Refining a minibinder against a Halorhodospira GCN5-related N-acetyltransferase

The starting design is a 77-residue minibinder that lays its first helix across the strands of a GCN5-related N-acetyltransferase from Halorhodospira.

Target: MEYMQLRPTSPEDLDFVRAVESAPENAEFVEQWTLAEHQACLRASSCAHFILETGRPLRAVGYAILQDVDHPDGTVLLRRIAIAGKGRGYGRRAVRALVEYVFTELGGQRLWLSVLTRNRRALRLYRDLGFADDPQAPPTHGSRILLLERRAERQ

Starting binder: MSLYERMSISEKIAAKHLYYDLYGPKEFDGDKALERYATGGPTEEEKEARENRPSLYSQEELDEALEELQELFRRAA

Co-folded model of the target and the binder:
Amino acid sequence: MEYMQLRPTSPEDLDFVRAVESAPENAEFVEQWTLAEHQACLRASSCAHFILETGRPLRAVGYAILQDVDHPDGTVLLRRIAIAGKGRGYGRRAVRALVEYVFTELGGQRLWLSVLTRNRRALRLYRDLGFADDPQAPPTHGSRILLLERRAERQ
Amino acid sequence: MSLYERMSISEKIAAKHLYYDLYGPKEFDGDKALERYATGGPTEEEKEARENRPSLYSQEELDEALEELQELFRRAA
């Protein structure tokens, strides 16, 4: 399987980040942040901002944001993921890489996200990767909170 | 032990989800979030800032979510 690299975002990447999030294929589903909001995330220890790279040579294919990466209860938020050039499997590979990072590098206990109910492609992708509704969660409006718990390893 | 700390993980996630929808990428503090919810939610300036960026939810949907979370907090108290 082709590897997806998570490279820490630098200030020089932010033009690319904002171009991806505002692209027509993403703008319907992805919250738009100001430049200042992205810059604040780059500075905050609780926020991890990544450029998603793959291929030979490596190419940027999107970006992702994790929040609460240092919270003591181990509950990490996948705040944002946006892909340039959808339909090529980049989203699935990126989410797998992020899950791996959260559970092995951060030592997180659970990863959660919010996805618009009309975003059928994302809902299917997350379900296929093991994310599930939280039956204890209160109702939401126009979105679903999905959760992936860390598995216990027996090896 | 504060009200926020007594909440379940699921309740904490829902509170944080609403906070980020209402206030944007501000740093989250659970006890302060509950205080803001109790005092009527976002200011007019905060609502205007949200209108100046793409929003996927109507104001009515956000108001309903805030009311439901306020009721959840009353039950937890």

From that helix, Ile13, Lys16 and His17 gather around target Trp112, while a binder loop carrying Arg53, Leu56 and Tyr57 extends the interface. All structures and binding effects here are computed, and only experiments could confirm them.

Round 1. Binder Ile9 rests against target Asp73 and Arg110. What follows from mutating isoleucine 9 to glutamate?

Prediction: A large loss in modelled binding. No reliable pose emerges, so repulsion from target Asp73 is only a guess.

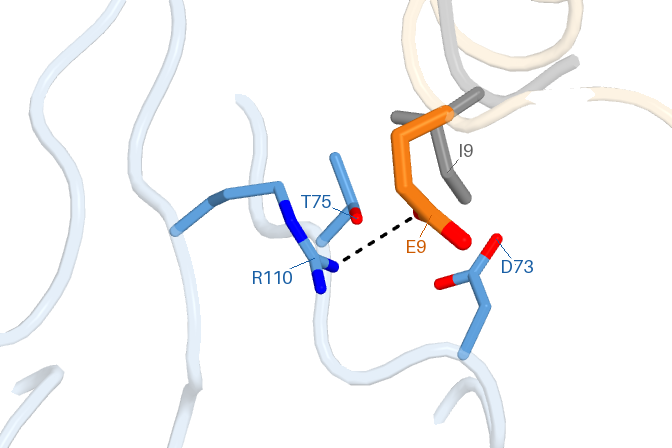
Isoleucine 9 to glutamate, old side chain gray and new orange, with target Asp73, Thr75 and Arg110 in blue. Each close-up shows one of several predicted models, with close polar atoms joined by dashes; the text goes by what most predictions agree on, which may be fewer bonds.

Round 2. Binder Ala14 touches target Pro138, and binder Asp21 has no lasting partner. How do alanine 14 to leucine and aspartate 21 to glutamine fare together?

Prediction: A predicted gain makes this the incumbent, the design on which further mutations build. Neither new residue holds a target contact, though binder Tyr4 and Lys16 now reach target Asp73. Shedding a negative charge may suit this acidic surface, but neither mutation is tested alone.

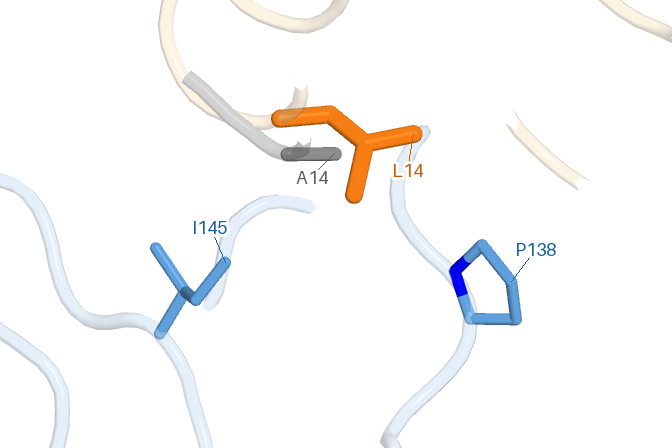
Alanine 14 to leucine, with target Pro138 and Ile145.

Round 3. Binder Leu56 lies against target Phe29, Val30, Glu31 and Leu116, and binder Glu61 against target His141. What about leucine 56 to arginine with glutamate 61 to threonine?

Prediction: Expected binding is about level, and the incumbent stays. Binder Arg56 retains only target Leu116, and binder Thr61 still meets target His141. Arginine's long carbon stem may partly substitute for leucine.

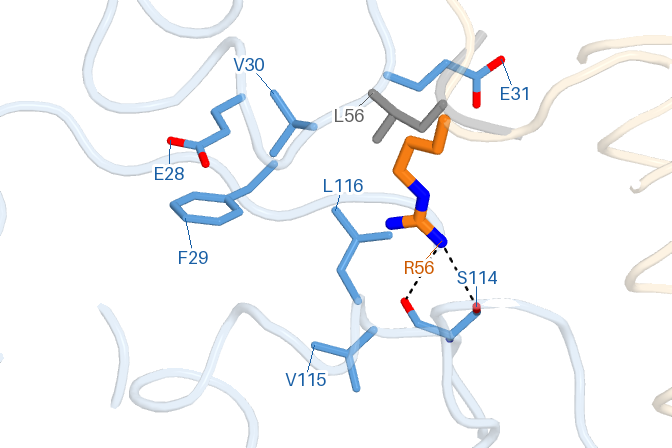
Leucine 56 to arginine, with target Phe29, Val30, Glu31 and Leu116.

Round 4. Binder Lys16 forms salt bridges with target Asp68 and Asp73 and hydrogen-bonds to the target's Thr75 backbone, while binder Leu56 covers its largely nonpolar patch. What comes of lysine 16 to tyrosine plus leucine 56 to tyrosine?

Prediction: By the model, the variant is far less likely to bind. It cannot be placed reliably. Removing a positive charge between two acids is a plausible cause, though bulk at binder position 56 could contribute.

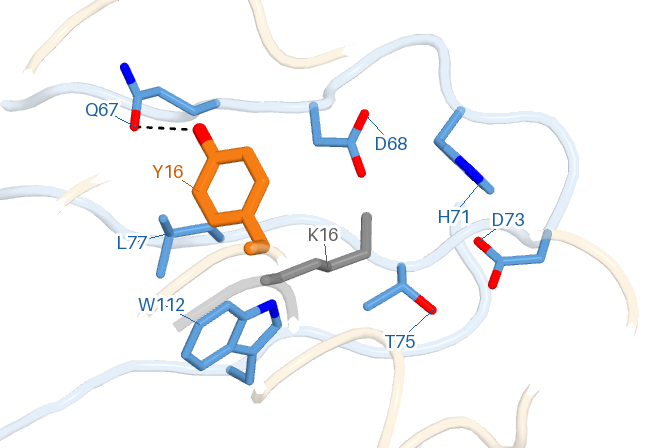
Lysine 16 to tyrosine, with target Asp68, Asp73, Thr75 and Trp112.

Round 5. Binder Ile9 touches target Arg110, and binder Tyr20 sits against target Gln67 and Leu77 while hydrogen-bonding to target Asp68. How do isoleucine 9 to tryptophan and tyrosine 20 to aspartate perform?

Prediction: The pair brings a large predicted loss. The binder shifts, its Trp9 meeting target Arg110 and Trp112 and its Asp20 pairing with target Arg79. That salt bridge may be a poor exchange for the aromatic ring, or the tryptophan may displace the helix.

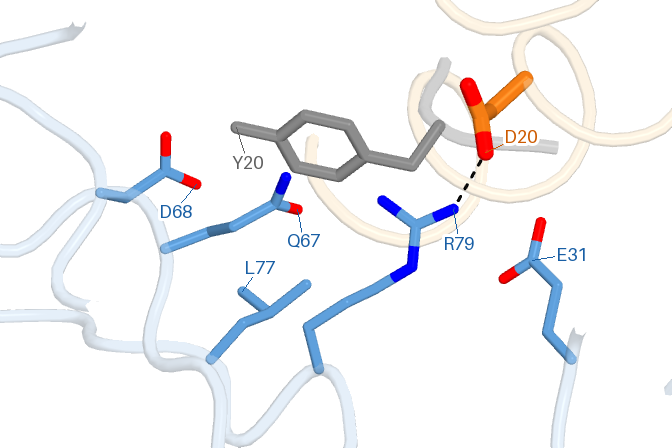
Tyrosine 20 to aspartate, with target Gln67, Asp68, Leu77 and Arg79.

Round 6. Binder Ser10 hydrogen-bonds to target Asp134, and binder Tyr57 to target Ser114. What happens with serine 10 to glutamate and tyrosine 57 to isoleucine?

Prediction: Computed binding falls sharply, with no dependable pose. Both hydroxyls disappear and an acid is introduced near target Asp134, any of which might be responsible.

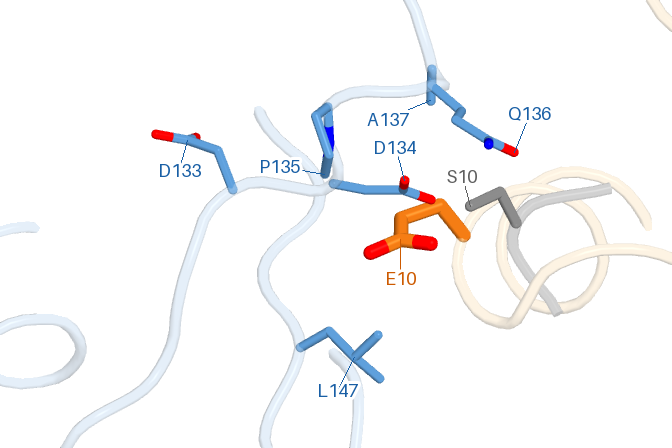
Serine 10 to glutamate, overlaid on the earlier pose, with target Asp133, Asp134 and Gln136.

Round 7. Binder Tyr20 contacts target Gln67, Asp68 and Leu77, and binder Tyr57 contacts target Ser114 and Ser143. What of tyrosine 20 to glutamate with tyrosine 57 to threonine?

Prediction: This is a large predicted loss, and the binder's placement is uncertain. Losing two rings probably costs packing, and target Asp68 may repel the glutamate.

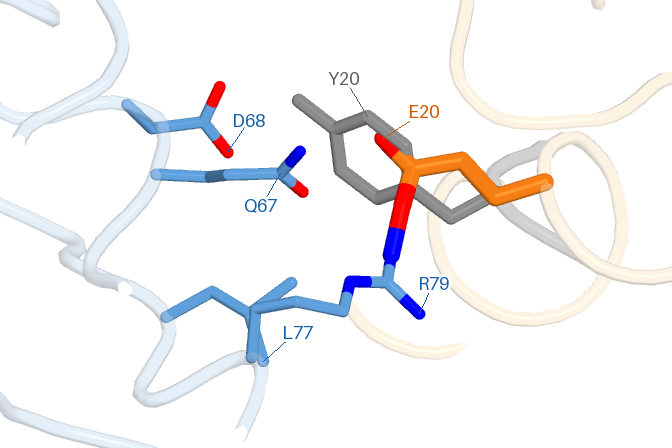
Tyrosine 20 to glutamate, with target Gln67, Asp68, Leu77 and Arg79.

Round 8. Binder Thr43 occupies a loop without lasting target contact. What does threonine 43 to serine do?

Prediction: The model sees little change, so the incumbent remains. Serine also finds no partner, as seems reasonable for a conservative swap away from the interface.

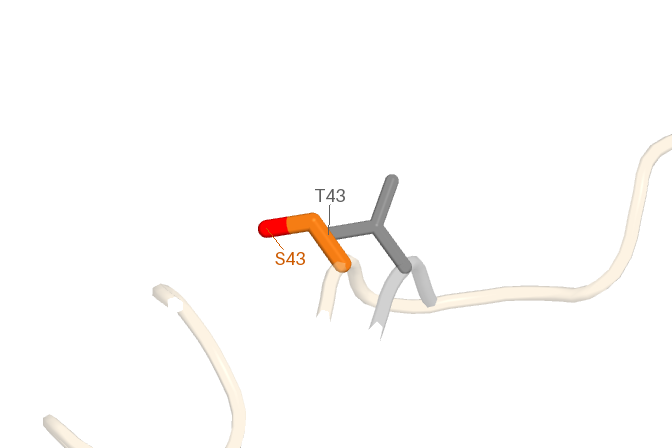
Threonine 43 to serine, with no target residue near enough to draw.

Round 9. Binder Arg53 forms salt bridges with target Glu31 and Glu37 but sits near target Arg79. How does arginine 53 to isoleucine turn out?

Prediction: The variant is about as likely to bind, by the model, and is not adopted. Isoleucine only grazes target Gln32 and Glu37. Relief of repulsion from target Arg79 may offset the lost bridges.

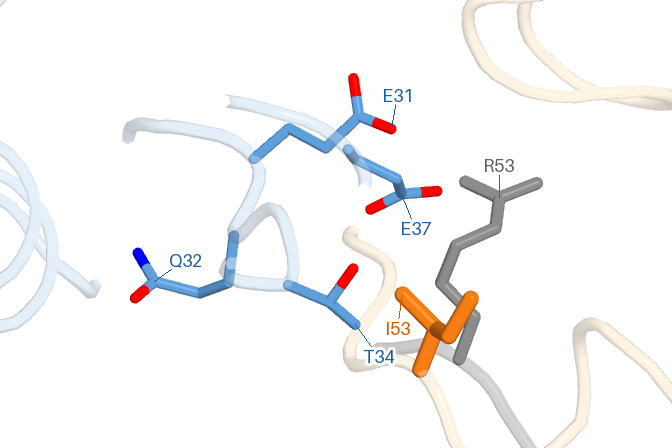
Arginine 53 to isoleucine, with target Glu31, Gln32 and Glu37.

Round 10. With Leu14 and Gln21 in the binder, its Ile9 touches only target Arg110. What does isoleucine 9 to glutamate do here?

Prediction: A large predicted gain yields a new incumbent. The glutamate forms a salt bridge with target Arg110 despite nearby target Asp73, and binder His17 gains hydrogen bonds to target Ser114 and Thr140. These bonds may explain the gain, though why round 1 differs is unclear.

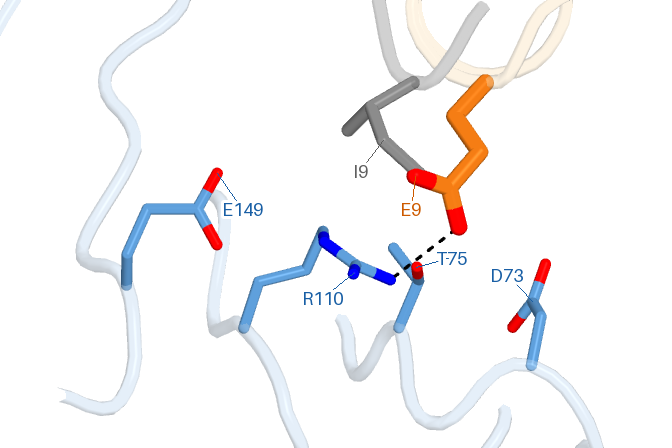
Isoleucine 9 to glutamate, with target Asp73, Arg110 and Glu149.

Round 11. Binder Leu56 now contacts target Glu28, Phe29, Val30 and Leu116, its backbone bonding to target Arg118. Binder Glu61 lies against target His141 and Gly142. What results from leucine 56 to glycine and glutamate 61 to threonine?

Prediction: Binding becomes much less likely in the model. Binder Gly56 holds no contact, and binder Thr61 just brushes target His141. Since the threonine is tolerated in round 3, the missing leucine side chain is the likelier cause.

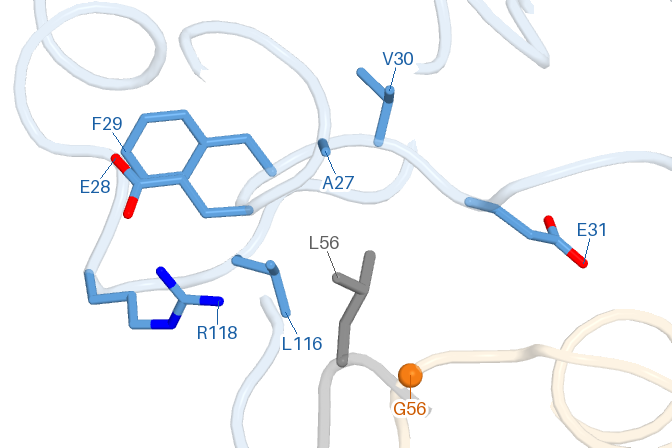
Leucine 56 to glycine, with target Phe29, Val30, Leu116 and Arg118.

Round 12. Binder Leu3, in a loop, has no regular partner, while binder Glu9 pairs with target Arg110 near target Asp73. How do leucine 3 to arginine and glutamate 9 to isoleucine fare?

Prediction: The result is a predicted gain and becomes the incumbent. Binder Ile9 rests on target Arg110, and binder Lys12 gains a salt bridge to target Asp73. Binder Arg3 holds no contact, yet it alone separates this design from the round 2 incumbent, so its charge may help from a distance.

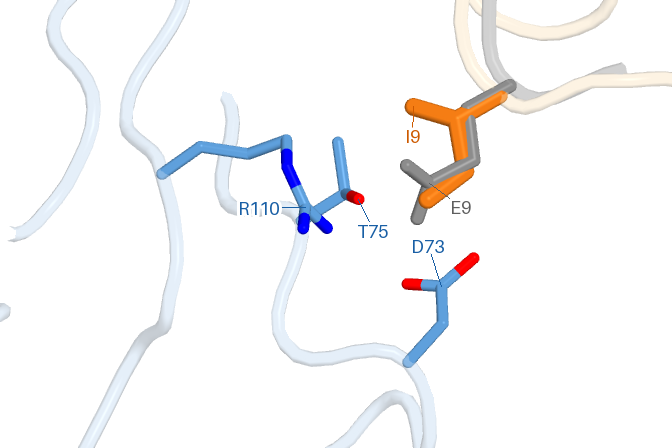
Glutamate 9 to isoleucine, with target Asp73, Thr75 and Arg110.

Round 13. In the binder's loops, Pro25 meets target Trp33 and Glu37, and Leu56 covers target Phe29, Val30, Glu31 and Leu116. What about proline 25 to histidine with leucine 56 to tryptophan?

Prediction: Modelled binding drops steeply. Histidine keeps proline's partners, but tryptophan retains only target Phe29 and Leu116, losing the backbone bond to target Arg118. The ring may be too large, or the other loop may need proline's rigidity.

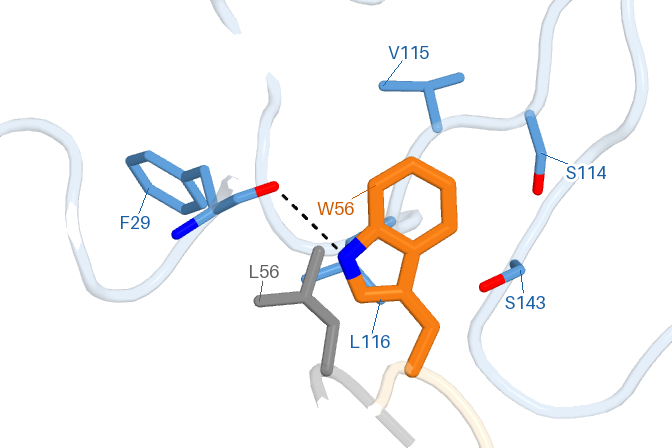
Leucine 56 to tryptophan, the old binder overlaid on the new pose, with target Phe29 and Leu116.

Round 14. The incumbent now carries Arg3, with its Ile9 against target Arg110. What is the effect of isoleucine 9 to glutamate on this background?

Prediction: A large predicted loss follows. The glutamate finds no stable partner, and binder Lys12 loses target Asp73. The benefit in round 10 apparently depends on a salt bridge that does not form here.

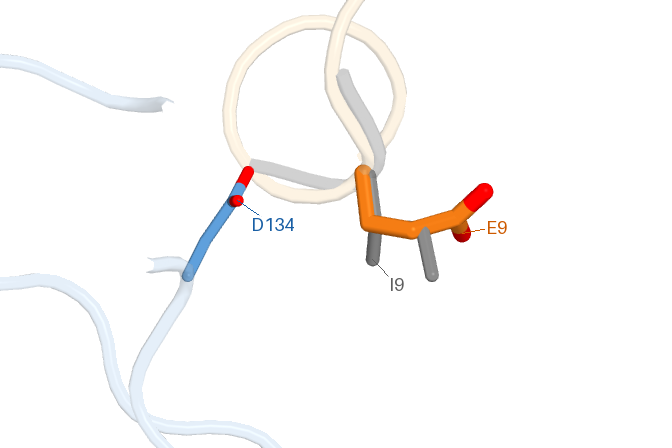
Isoleucine 9 to glutamate, the old binder overlaid on the new pose, with target Asp134.

Round 15. Binder Ile9 touches target Arg110, while binder Glu35, in the second helix, has no lasting target contact. What if isoleucine 9 to glutamate accompanies glutamate 35 to arginine?

Prediction: The model finds this design far less likely to bind and gives no trustworthy pose. Given round 14, binder Glu9 is probably enough to explain it.

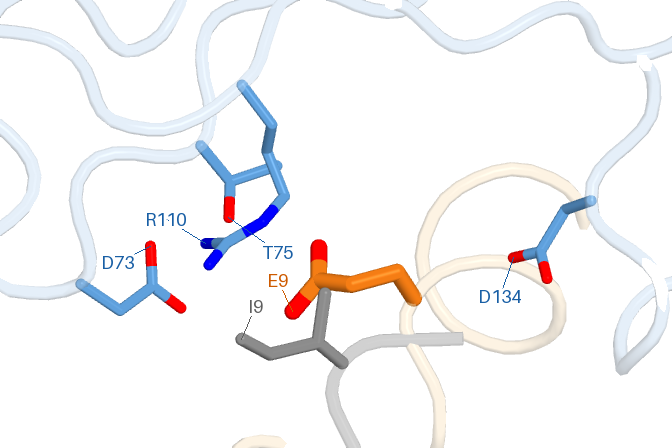
Isoleucine 9 to glutamate, overlaid on the earlier pose, with target Asp73, Arg110 and Asp134.

Round 16. Binder Ile9 leans on target Arg110, and binder Thr43 lies off the interface. How does isoleucine 9 to glutamate combine with threonine 43 to serine?

Prediction: The computed loss is large. Binder Glu9 makes a backbone hydrogen bond to target Asp134 but approaches the like charge of target Glu149. As the serine is neutral in round 8, the glutamate is the likely cause.

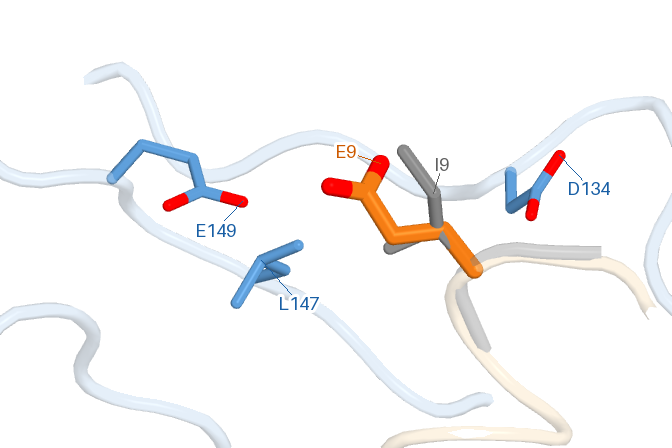
Isoleucine 9 to glutamate, the old binder overlaid on the new pose, with target Asp134, Leu147 and Glu149.

The best design overall comes from round 12 and carries leucine 3 to arginine, alanine 14 to leucine and aspartate 21 to glutamine. Its interface is confidently modelled, with a large predicted gain over the start.

Final binder: MSRYERMSISEKILAKHLYYQLYGPKEFDGDKALERYATGGPTEEEKEARENRPSLYSQEELDEALEELQELFRRAA

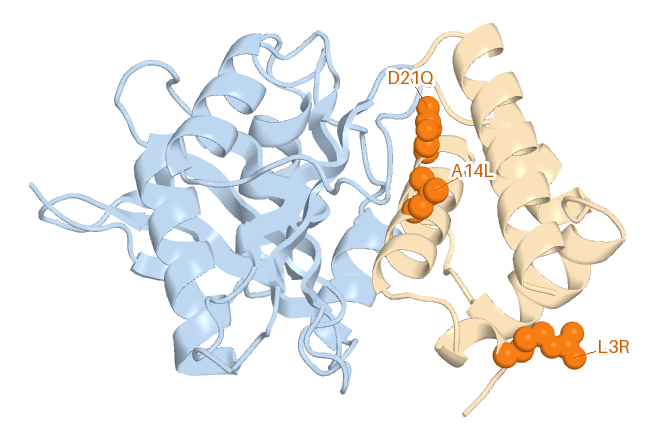
The final complex, target pale blue and binder pale orange, with side chains changed from the start as orange spheres.

The predictions favor a binder helix with nonpolar Ile13 against target Trp112, positive Lys12 and Lys16 facing target Asp73 and Asp68, and aromatic Tyr20 over target Leu77. Polar binder residues add hydrogen bonds: Ser10 to target Asp134, His17 to target Ser114 and Thr140, and Gln21 to the target's His141 backbone. In the binder loop, medium-sized Leu56 and aromatic Tyr57 cover target Leu116. Many of these preferences rest on contacts or paired mutations, and the salt bridges of binder Arg53 appear dispensable.

On the binder, the predictions discourage acids at 10 and 20, losing the charge at 16, glycine or large rings at 56, and smaller side chains at 57. Isoleucine is the safer choice at 9, where glutamate gives a predicted gain only when it pairs with target Arg110.